Tuning a minibinder against an Asgard GTP-binding protein

The target is a GTP-binding protein from the Asgard archaea, or possibly one domain of it. Its site combines an exposed strand with a largely hydrophobic surface formed by neighboring strands and a helix.

Target sequence: MPQITLRPYDYKVYVTGPFQAGKTTLIHTLDPNAISIEREMREEYRGEKGTTTTGFDLGRVMWVRKEPSHDGLIVPKAEYEQEREEYKGWIAKEIELRGVPGQLHFKFVRDTMRMNTDGVLMVVDSSDYAMIGDASAILAETIASFGNIPMEVIANKQDRNDAASPQEVASWLGVESATGTCAKDHESAKNALIRLLKKLEAAQGADEGVSTAAEALSGDQ

Starting minibinder, 63 residues: MEESETLLEGGAIVISEEDGKFRIKVPEDPDYEFIVSAKRPLSDKELKEIVELIREIVKNEKQ

This is the structural model for those sequences.
């Protein structure tokens, strides 16, 4: 075949949460080369573009580790490709980040972008209790769409003086825990993503363990 | 530097702008257009994939 038709995405990560929670900031902190897409009213019909636009983001990063037990680094795909020799012999996983709009009426965009998702980052503004209803609605939609898929709830904007603690955010949403994050800070954003990636890898390892046990039983004569 | 237009299969129009932005118009969404912002050049393949994603989004809205 003359074309390369498949791109190895090891994990696809769906980044959701209410409007203005910091989803775009998180993705662009992790991948400065992320693509942002906004729908705007055509200028020929209006004098100015309205605030009814929706935005979504497409990012691509590499999770690189010297050993499986290490937390590792998150490197933009473009940077990784330029410096491949530096990571020779490292474990490398390619991560696609899909940031979806948080306004409730844009569910049709979220539904379109959710296909083939491996894990979810649910981003919430820790200083914005007024949006908890929207956050709860999006969380419920997410659970209905994905079921038991691995998820990290992100209590974002922890740098704000009025930010609720990650535990308080978790309580607001009725979940067991949330990870505190400042999406503008690369180390913070990296750690939040890696927590999810470790869950994805653990779920994959459990599947491989089952497969390996089955092979041993069938082939061990 | 001039805008350039590219007509894609299905009637989508891609308008290249300065600063790495593209404006995408699809016939099934006549009141809106999509602004694609990137800090790097996009390949023809990437752009076509984005257009296909946009068309699917619009299709699902019209359902």
């Amino acid at each position: 075949m003359p074309q390369i038709t498949l791109r190895p995405y090891d994990y696809k990560v769906y980044v959701t949460g209410p409007f203005q929670a910091g989803k775009t900031t998180l993705i662009h902190t992790l991948d400065p080369n992320a693509i942002s897409i906004e729908r705007e009213m055509r200028e020929e019909y209006r004098g100015e573009k309205g605030t009814t636009t929706t935005g979504f983001d497409l990012g691509r990063v590499m999770w690189v580790r010297k050993e499986p037990s290490h937390d590792g680094l998150i490197v933009p795909k473009a940077e990784y490709e330029q410096e491949r020799e530096e990571y020779k012999g490292w474990i490398a996983k390619e991560i696609e980040l899909r940031g979806v709009p948080g306004q409730l009426h844009f569910k049709f965009v979220r539904d379109t972008m959710r296909m083939n998702t491996d894990g979810v980052l649910m981003v919430v503004d820790s200083s914005d209790y007024a949006m908890i209803g929207d956050a709860s609605a999006i969380l419920a939609e997410t659970i209905a769409s994905f079921g038991n898929i691995p998820m990290e709830v992100i209590a974002n904007k922890q740098d704000r003086n009025d930010a609720a603690s990650p535990q308080e955010v978790a309580s607001w949403l009725g979940v067991e825990s949330a990870t505190g994050t400042c999406a503008k800070d690369h180390e913070s954003a990296k750690n939040a993503l890696i927590r999810l990636l470790k869950k994805l890898e653990a779920a994959q390892g459990a599947d491989e363990g089952v497969s390996t046990a089955a092979e041993a039983l069938s082939g061990d004569q | 530097m001039e805008e350039s237009e590219t007509l894609l299969e299905g009637g989508a129009i891609v308008i290249s702008e300065e600063d790495g932005k593209f404006r995408i118009k699809v016939p099934e969404d006549p009141d809106y257009e999509f602004i694609v912002s990137a800090k790097r050049p996009l390949s023809d393949k990437e752009l076509k994939e984005i257009v296909e994603l946009i068309r699917e989004i619009v299709k699902n809205e019209k359902q």

All structures and binding changes here are computed, and none is confirmed by measurement. Each mutant is built on and compared with the current lead, the best design so far. Residues belong to the binder unless marked as the target's.

Does Leu53→Pro + Asn60→Met make this binder stickier to the target? No, it is predicted to be far less sticky. Leu53, in the binder's helix, rests against target Phe56 and Met113; proline loses both and may distort the helix. Met60 gives up a hydrogen bond to target Thr112 for contacts with target Lys107 and Asp111.

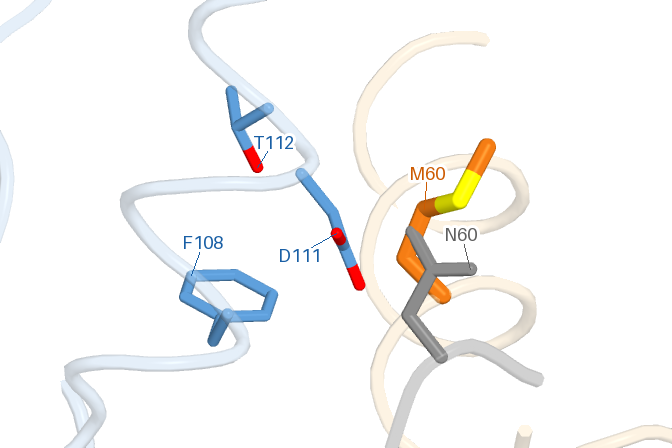
Asn60→Met, with the old side chain gray, the new one orange, and target Phe108, Asp111 and Thr112 blue. The close-ups each come from a single predicted structure, whose polar contacts are dashed; only those that persist from model to model count as bonds in the text.

How does Asp29→Gln + Phe34→His + Lys39→His affect affinity? No discernible effect is predicted. The loop's salt bridge from position 29 to target Arg39 becomes a hydrogen bond, while His34, on the binder's pairing strand, keeps target Arg39 but leaves target Ile37. Lys39 has only glancing contacts to lose. The starting design remains the current lead.

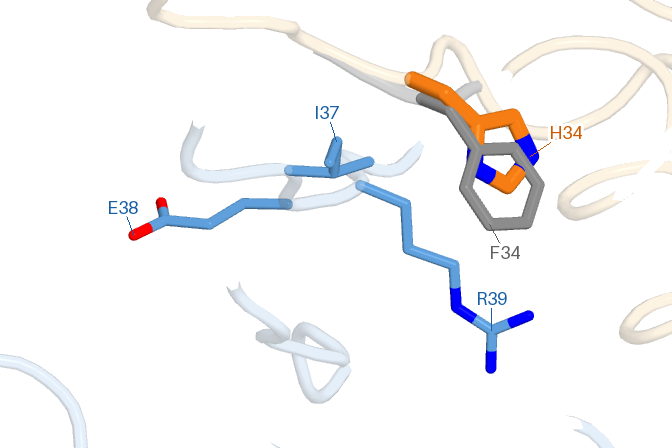
Phe34→His beside target Ile37, Glu38 and Arg39.

Is Tyr32→Glu + Ser37→Ala + Leu53→Lys a stronger binder than the current lead, or a weaker one? A much weaker one, as modelled. On the strand, Ala37 preserves the backbone pairing, but Glu32 abandons tyrosine's packing along target Arg39, Glu40 and Met41. Lys53 leaves the hydrophobic patch. New salt bridges to target Arg39 and Glu96 apparently cannot compensate.

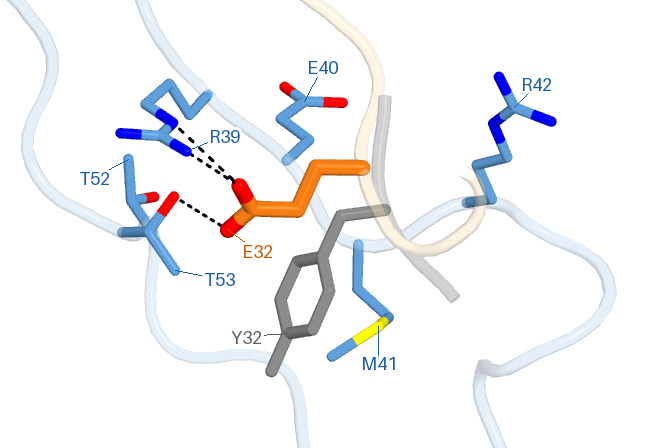
Tyr32→Glu beside target Arg39, Glu40, Met41 and Arg42.

Is Asp31→Glu + Glu46→Asp positive, negative or null for affinity? Positive, the prediction says. Glu31 keeps the loop's backbone hydrogen bond with target Arg42 and, one carbon longer, reaches target Tyr45. Ile50 also picks up target Ile37. Helix position 46 has no lasting contact either way, but neither substitution is tested alone. Both enter the current lead.

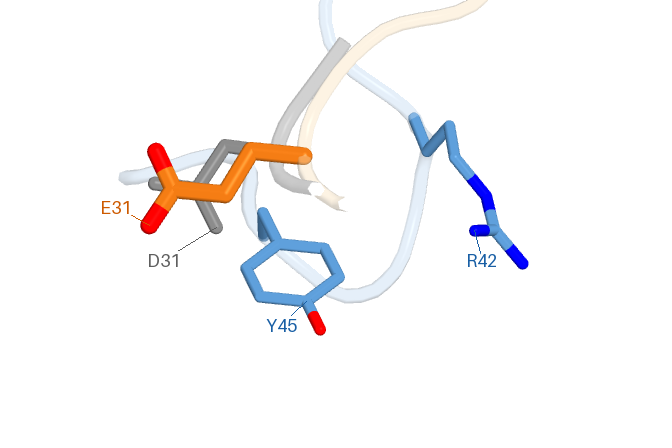
Asp31→Glu beside target Arg42 and Tyr45.

Is it true that Lys25→Glu + Ile35→Thr would impair recognition? Not true; predicted recognition stays steady. Both positions lie on strands. Glu25 turns a like-charge encounter with target Arg42 into a salt bridge, while Thr35 keeps its backbone pairing but no longer leans on target Glu40. The effects may cancel or be small, and neither substitution is kept.

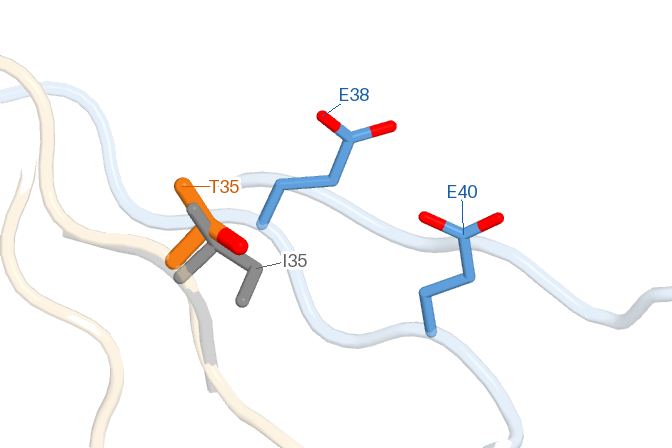
Ile35→Thr beside target Glu38 and Glu40.

True or false: Tyr32→Gln + Phe34→Arg + Glu61→Trp would boost affinity? False; computed affinity falls steeply. The mutant cannot be placed reliably, so its contacts are unknown. All three original residues touch target Arg39, and disturbing them while adding a positive charge plausibly spoils its surroundings.

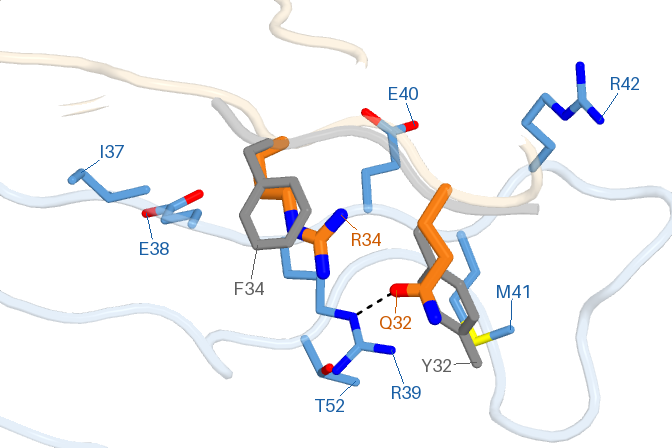
Tyr32→Gln + Phe34→Arg with the target stretch from Ile37 to Arg42.

Does Ile57→Ala + Glu61→Arg make the binder stickier? No, less sticky by prediction. From the helix, Ile57 nestles among target Phe56, Phe108, Val109 and Thr112, whereas alanine reaches only the last. Arg61 puts a like charge where there was a salt bridge to target Arg39. Either could explain the decline.

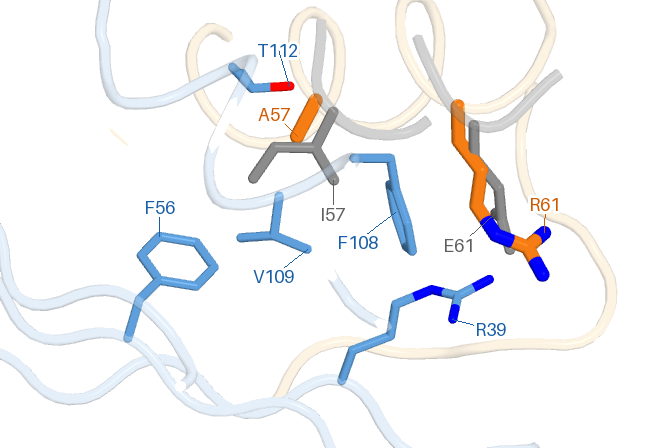
Ile57→Ala + Glu61→Arg among target Arg39, Phe56, Phe108 and Thr112.

What does Tyr32→His + Ile35→Leu + Asn60→Lys do to affinity? Nothing discernible in the model. His32 preserves tyrosine's packing, Leu35 keeps the backbone pairing, and Lys60 trades asparagine's hydrogen bond for contact with target Phe108 and Asp111. The current lead stands.

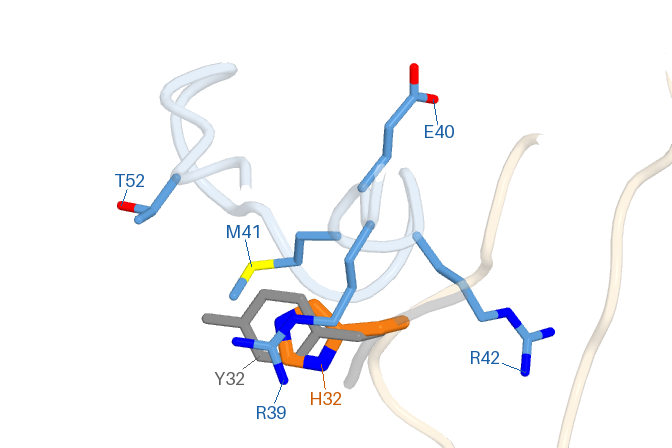
Tyr32→His beside target Arg39, Glu40 and Met41.

Is Ile50→Glu + Glu61→Thr a stronger binder or a weaker one? A weaker one is predicted. Glu50 loses target Ile37 and sets a charge against nonpolar target Ile35. Thr61 still touches target Phe108 but forfeits the salt bridge to target Arg39. Both helix positions seem less well matched.

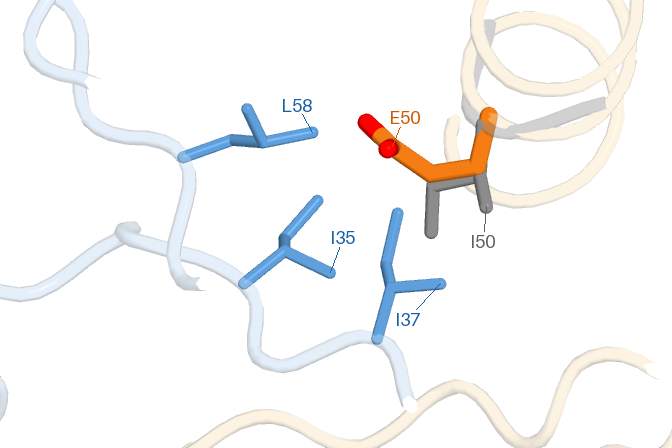
Ile50→Glu near target Ile35, Ile37 and Leu58, with the old binder overlaid on the new pose.

Is Pro30→Tyr + Glu33→Arg positive, negative or null? Negative for computed affinity. Loop position 30 and strand position 33 keep their backbone hydrogen bonds, and Arg33 bridges to target Glu40 but approaches like-charged target Arg46. Ile50 also loses target Ile37, and Leu53 loses target Phe56, suggesting a less snug helix.

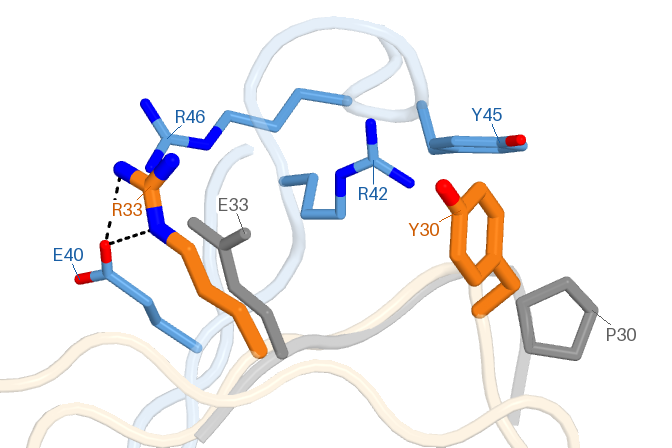
Pro30→Tyr + Glu33→Arg near target Glu40, Arg42, Tyr45 and Arg46.

Is it true that Ile35→Met + Leu53→Lys + Glu56→Ala would impair recognition? True, according to the prediction. Met35 keeps its backbone pairing, but Ala56, on the helix, only grazes target Thr112, where glutamate rests against it. Lys53 again bridges to target Glu96 while losing target Phe56 and nearing target Arg98, which suggests this spot prefers a nonpolar side chain.

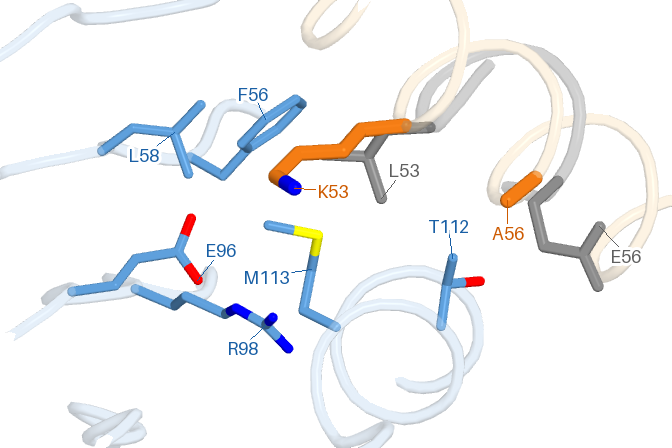
Leu53→Lys + Glu56→Ala among target Phe56, Glu96, Arg98 and Thr112.

True or false: Pro30→Asp + Tyr32→Phe + Phe34→Tyr would boost affinity? False; modelled affinity stays level. The exchanged rings cover the same target residues. Asp30 makes little contact and Asp29 loses its salt bridge, but new backbone bonds to target Arg42 may compensate. Nothing is carried forward.

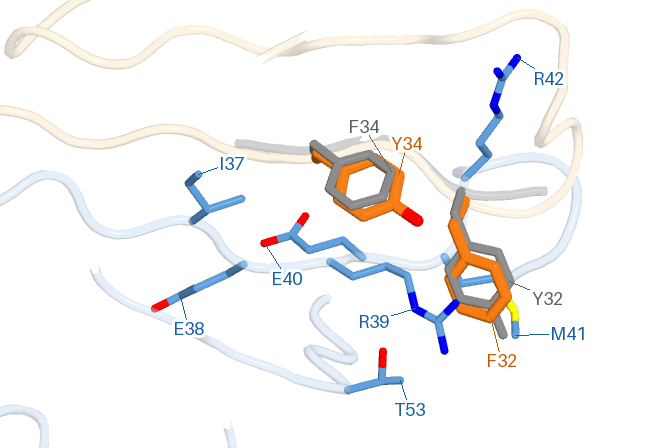
Tyr32→Phe + Phe34→Tyr along the target stretch from Ile37 to Arg42.

Does Tyr32→His + Glu33→Asp + Phe34→Trp make the binder stickier? Yes, stickier by prediction. His32 adds a backbone hydrogen bond to target Arg42, and Asp33 a salt bridge to it. The larger Trp34 keeps target Ile37 and Arg39 and also reaches target Phe56, while Arg23 bridges to target Glu40. The credit cannot be divided, and all three substitutions join the current lead.

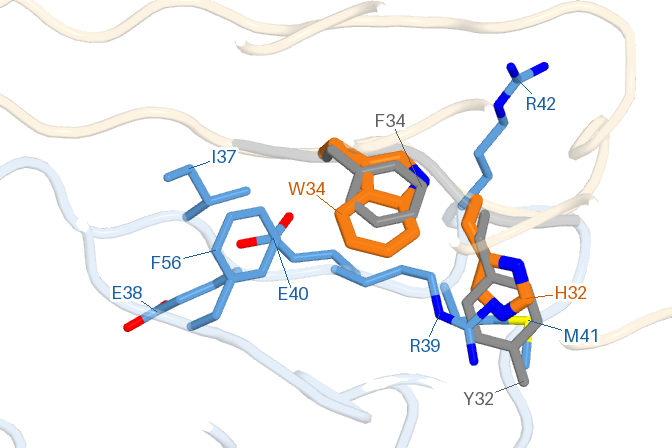
Tyr32→His + Phe34→Trp near target Ile37, Arg39, Arg42 and Phe56.

How does Glu31→Pro + Ser37→Arg + Ile54→Leu affect affinity? Predicted affinity decreases sharply. Proline, rigid and lacking an amide hydrogen, loses the backbone bond with target Arg42, and the contact with target Tyr45 goes too. These losses may outweigh Arg37's salt bridge to target Glu38 and the firmer contact of helix residue Leu54 with target Phe56.

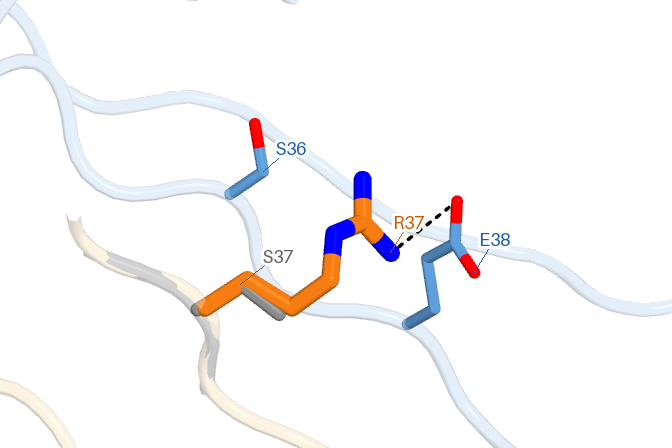
Ser37→Arg beside target Ser36 and Glu38.

Is Asp29→Leu + Glu56→Leu + Asn60→Val a stronger binder or a weaker one? A weaker one, as computed. Leu56 and Val60 both reach target Phe108, but Asp29's salt bridge to target Arg39 and Asn60's hydrogen bond to target Thr112 vanish, and Trp34 slips off target Phe56. Extra nonpolar surface seems insufficient to make up for this.

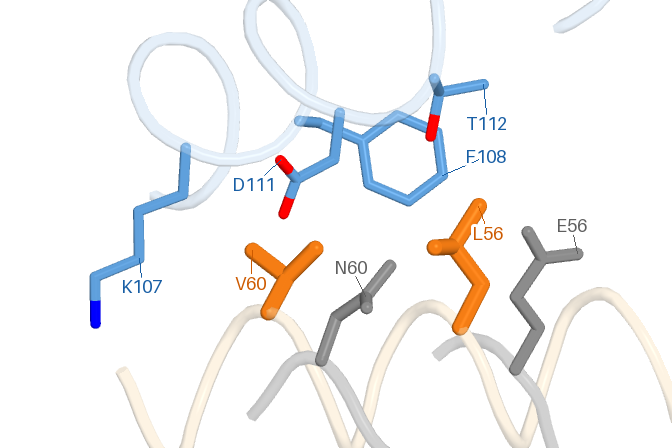
Glu56→Leu + Asn60→Val near target Lys107, Phe108, Asp111 and Thr112.

Is Pro30→Lys + Asn60→Val + Glu61→Met positive, negative or null? Negative for expected affinity. Lys30 keeps its backbone bond. Val60 and Met61 lie against target Phe108 but surrender the hydrogen bond to target Thr112 and the salt bridge to target Arg39, a plausible cost.

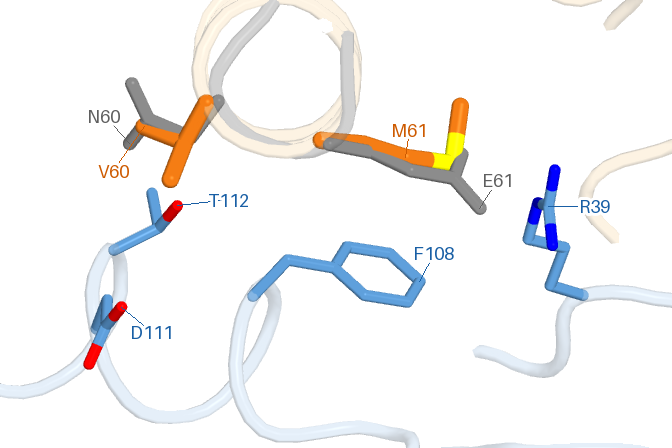
Asn60→Val + Glu61→Met near target Arg39, Phe108 and Thr112.

Is it true that Glu31→Leu + His32→Asn would impair recognition? Not true; modelled recognition stays steady. Leu31 keeps both of glutamate's contacts, suggesting that reach matters more than charge there. Asn32 loses only target Met41, so a ring appears optional. The current lead is unchanged.

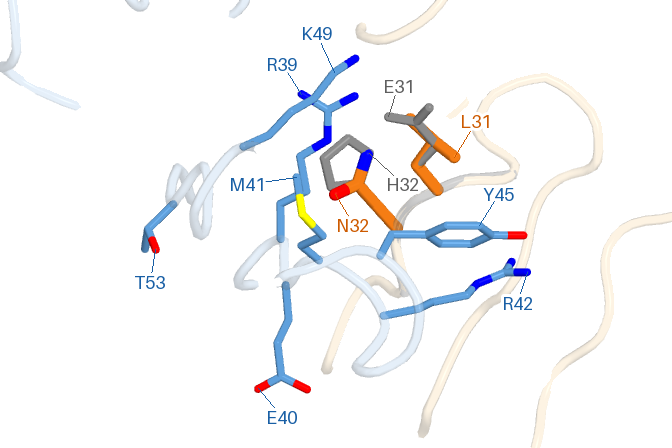
Glu31→Leu + His32→Asn near target Arg39, Met41, Arg42 and Tyr45.

The best design carries Asp31→Glu + Tyr32→His + Glu33→Asp + Phe34→Trp + Glu46→Asp and is predicted to bind far better than the start, with a confidently modelled interface.

Its sequence: MEESETLLEGGAIVISEEDGKFRIKVPEDPEHDWIVSAKRPLSDKDLKEIVELIREIVKNEKQ

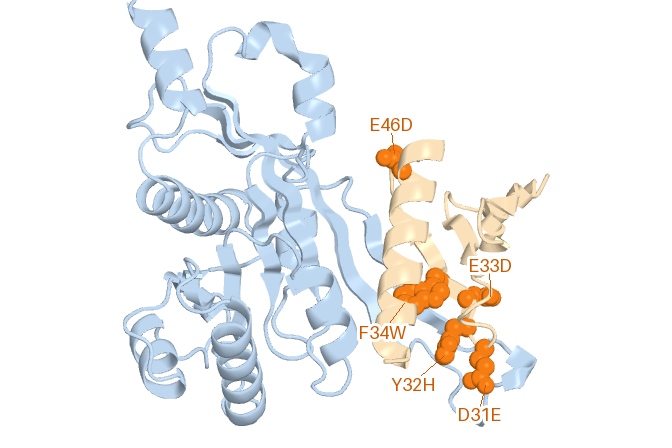
The whole complex, with the target pale blue, the binder pale orange and the changed side chains as orange spheres.

The predictions favor a binder whose backbone at 31, 33, 35 and 37 pairs with target Arg42, Glu40, Glu38 and Ser36. Along that stretch they favor a side chain at 31 that reaches target Tyr45, a ring or asparagine at 32, an acid at 33 and an aromatic at 34, while 35 is tolerant. On the helix they favor bulky nonpolar residues at 50, 53 and 57, a polar one at 60, and glutamate at 61 facing target Arg39. Although every mutant combines substitutions, the pattern argues against proline at 31 or 53, charges in the hydrophobic patch, and arginine at 33, 34 or 61, close to the target's own arginines.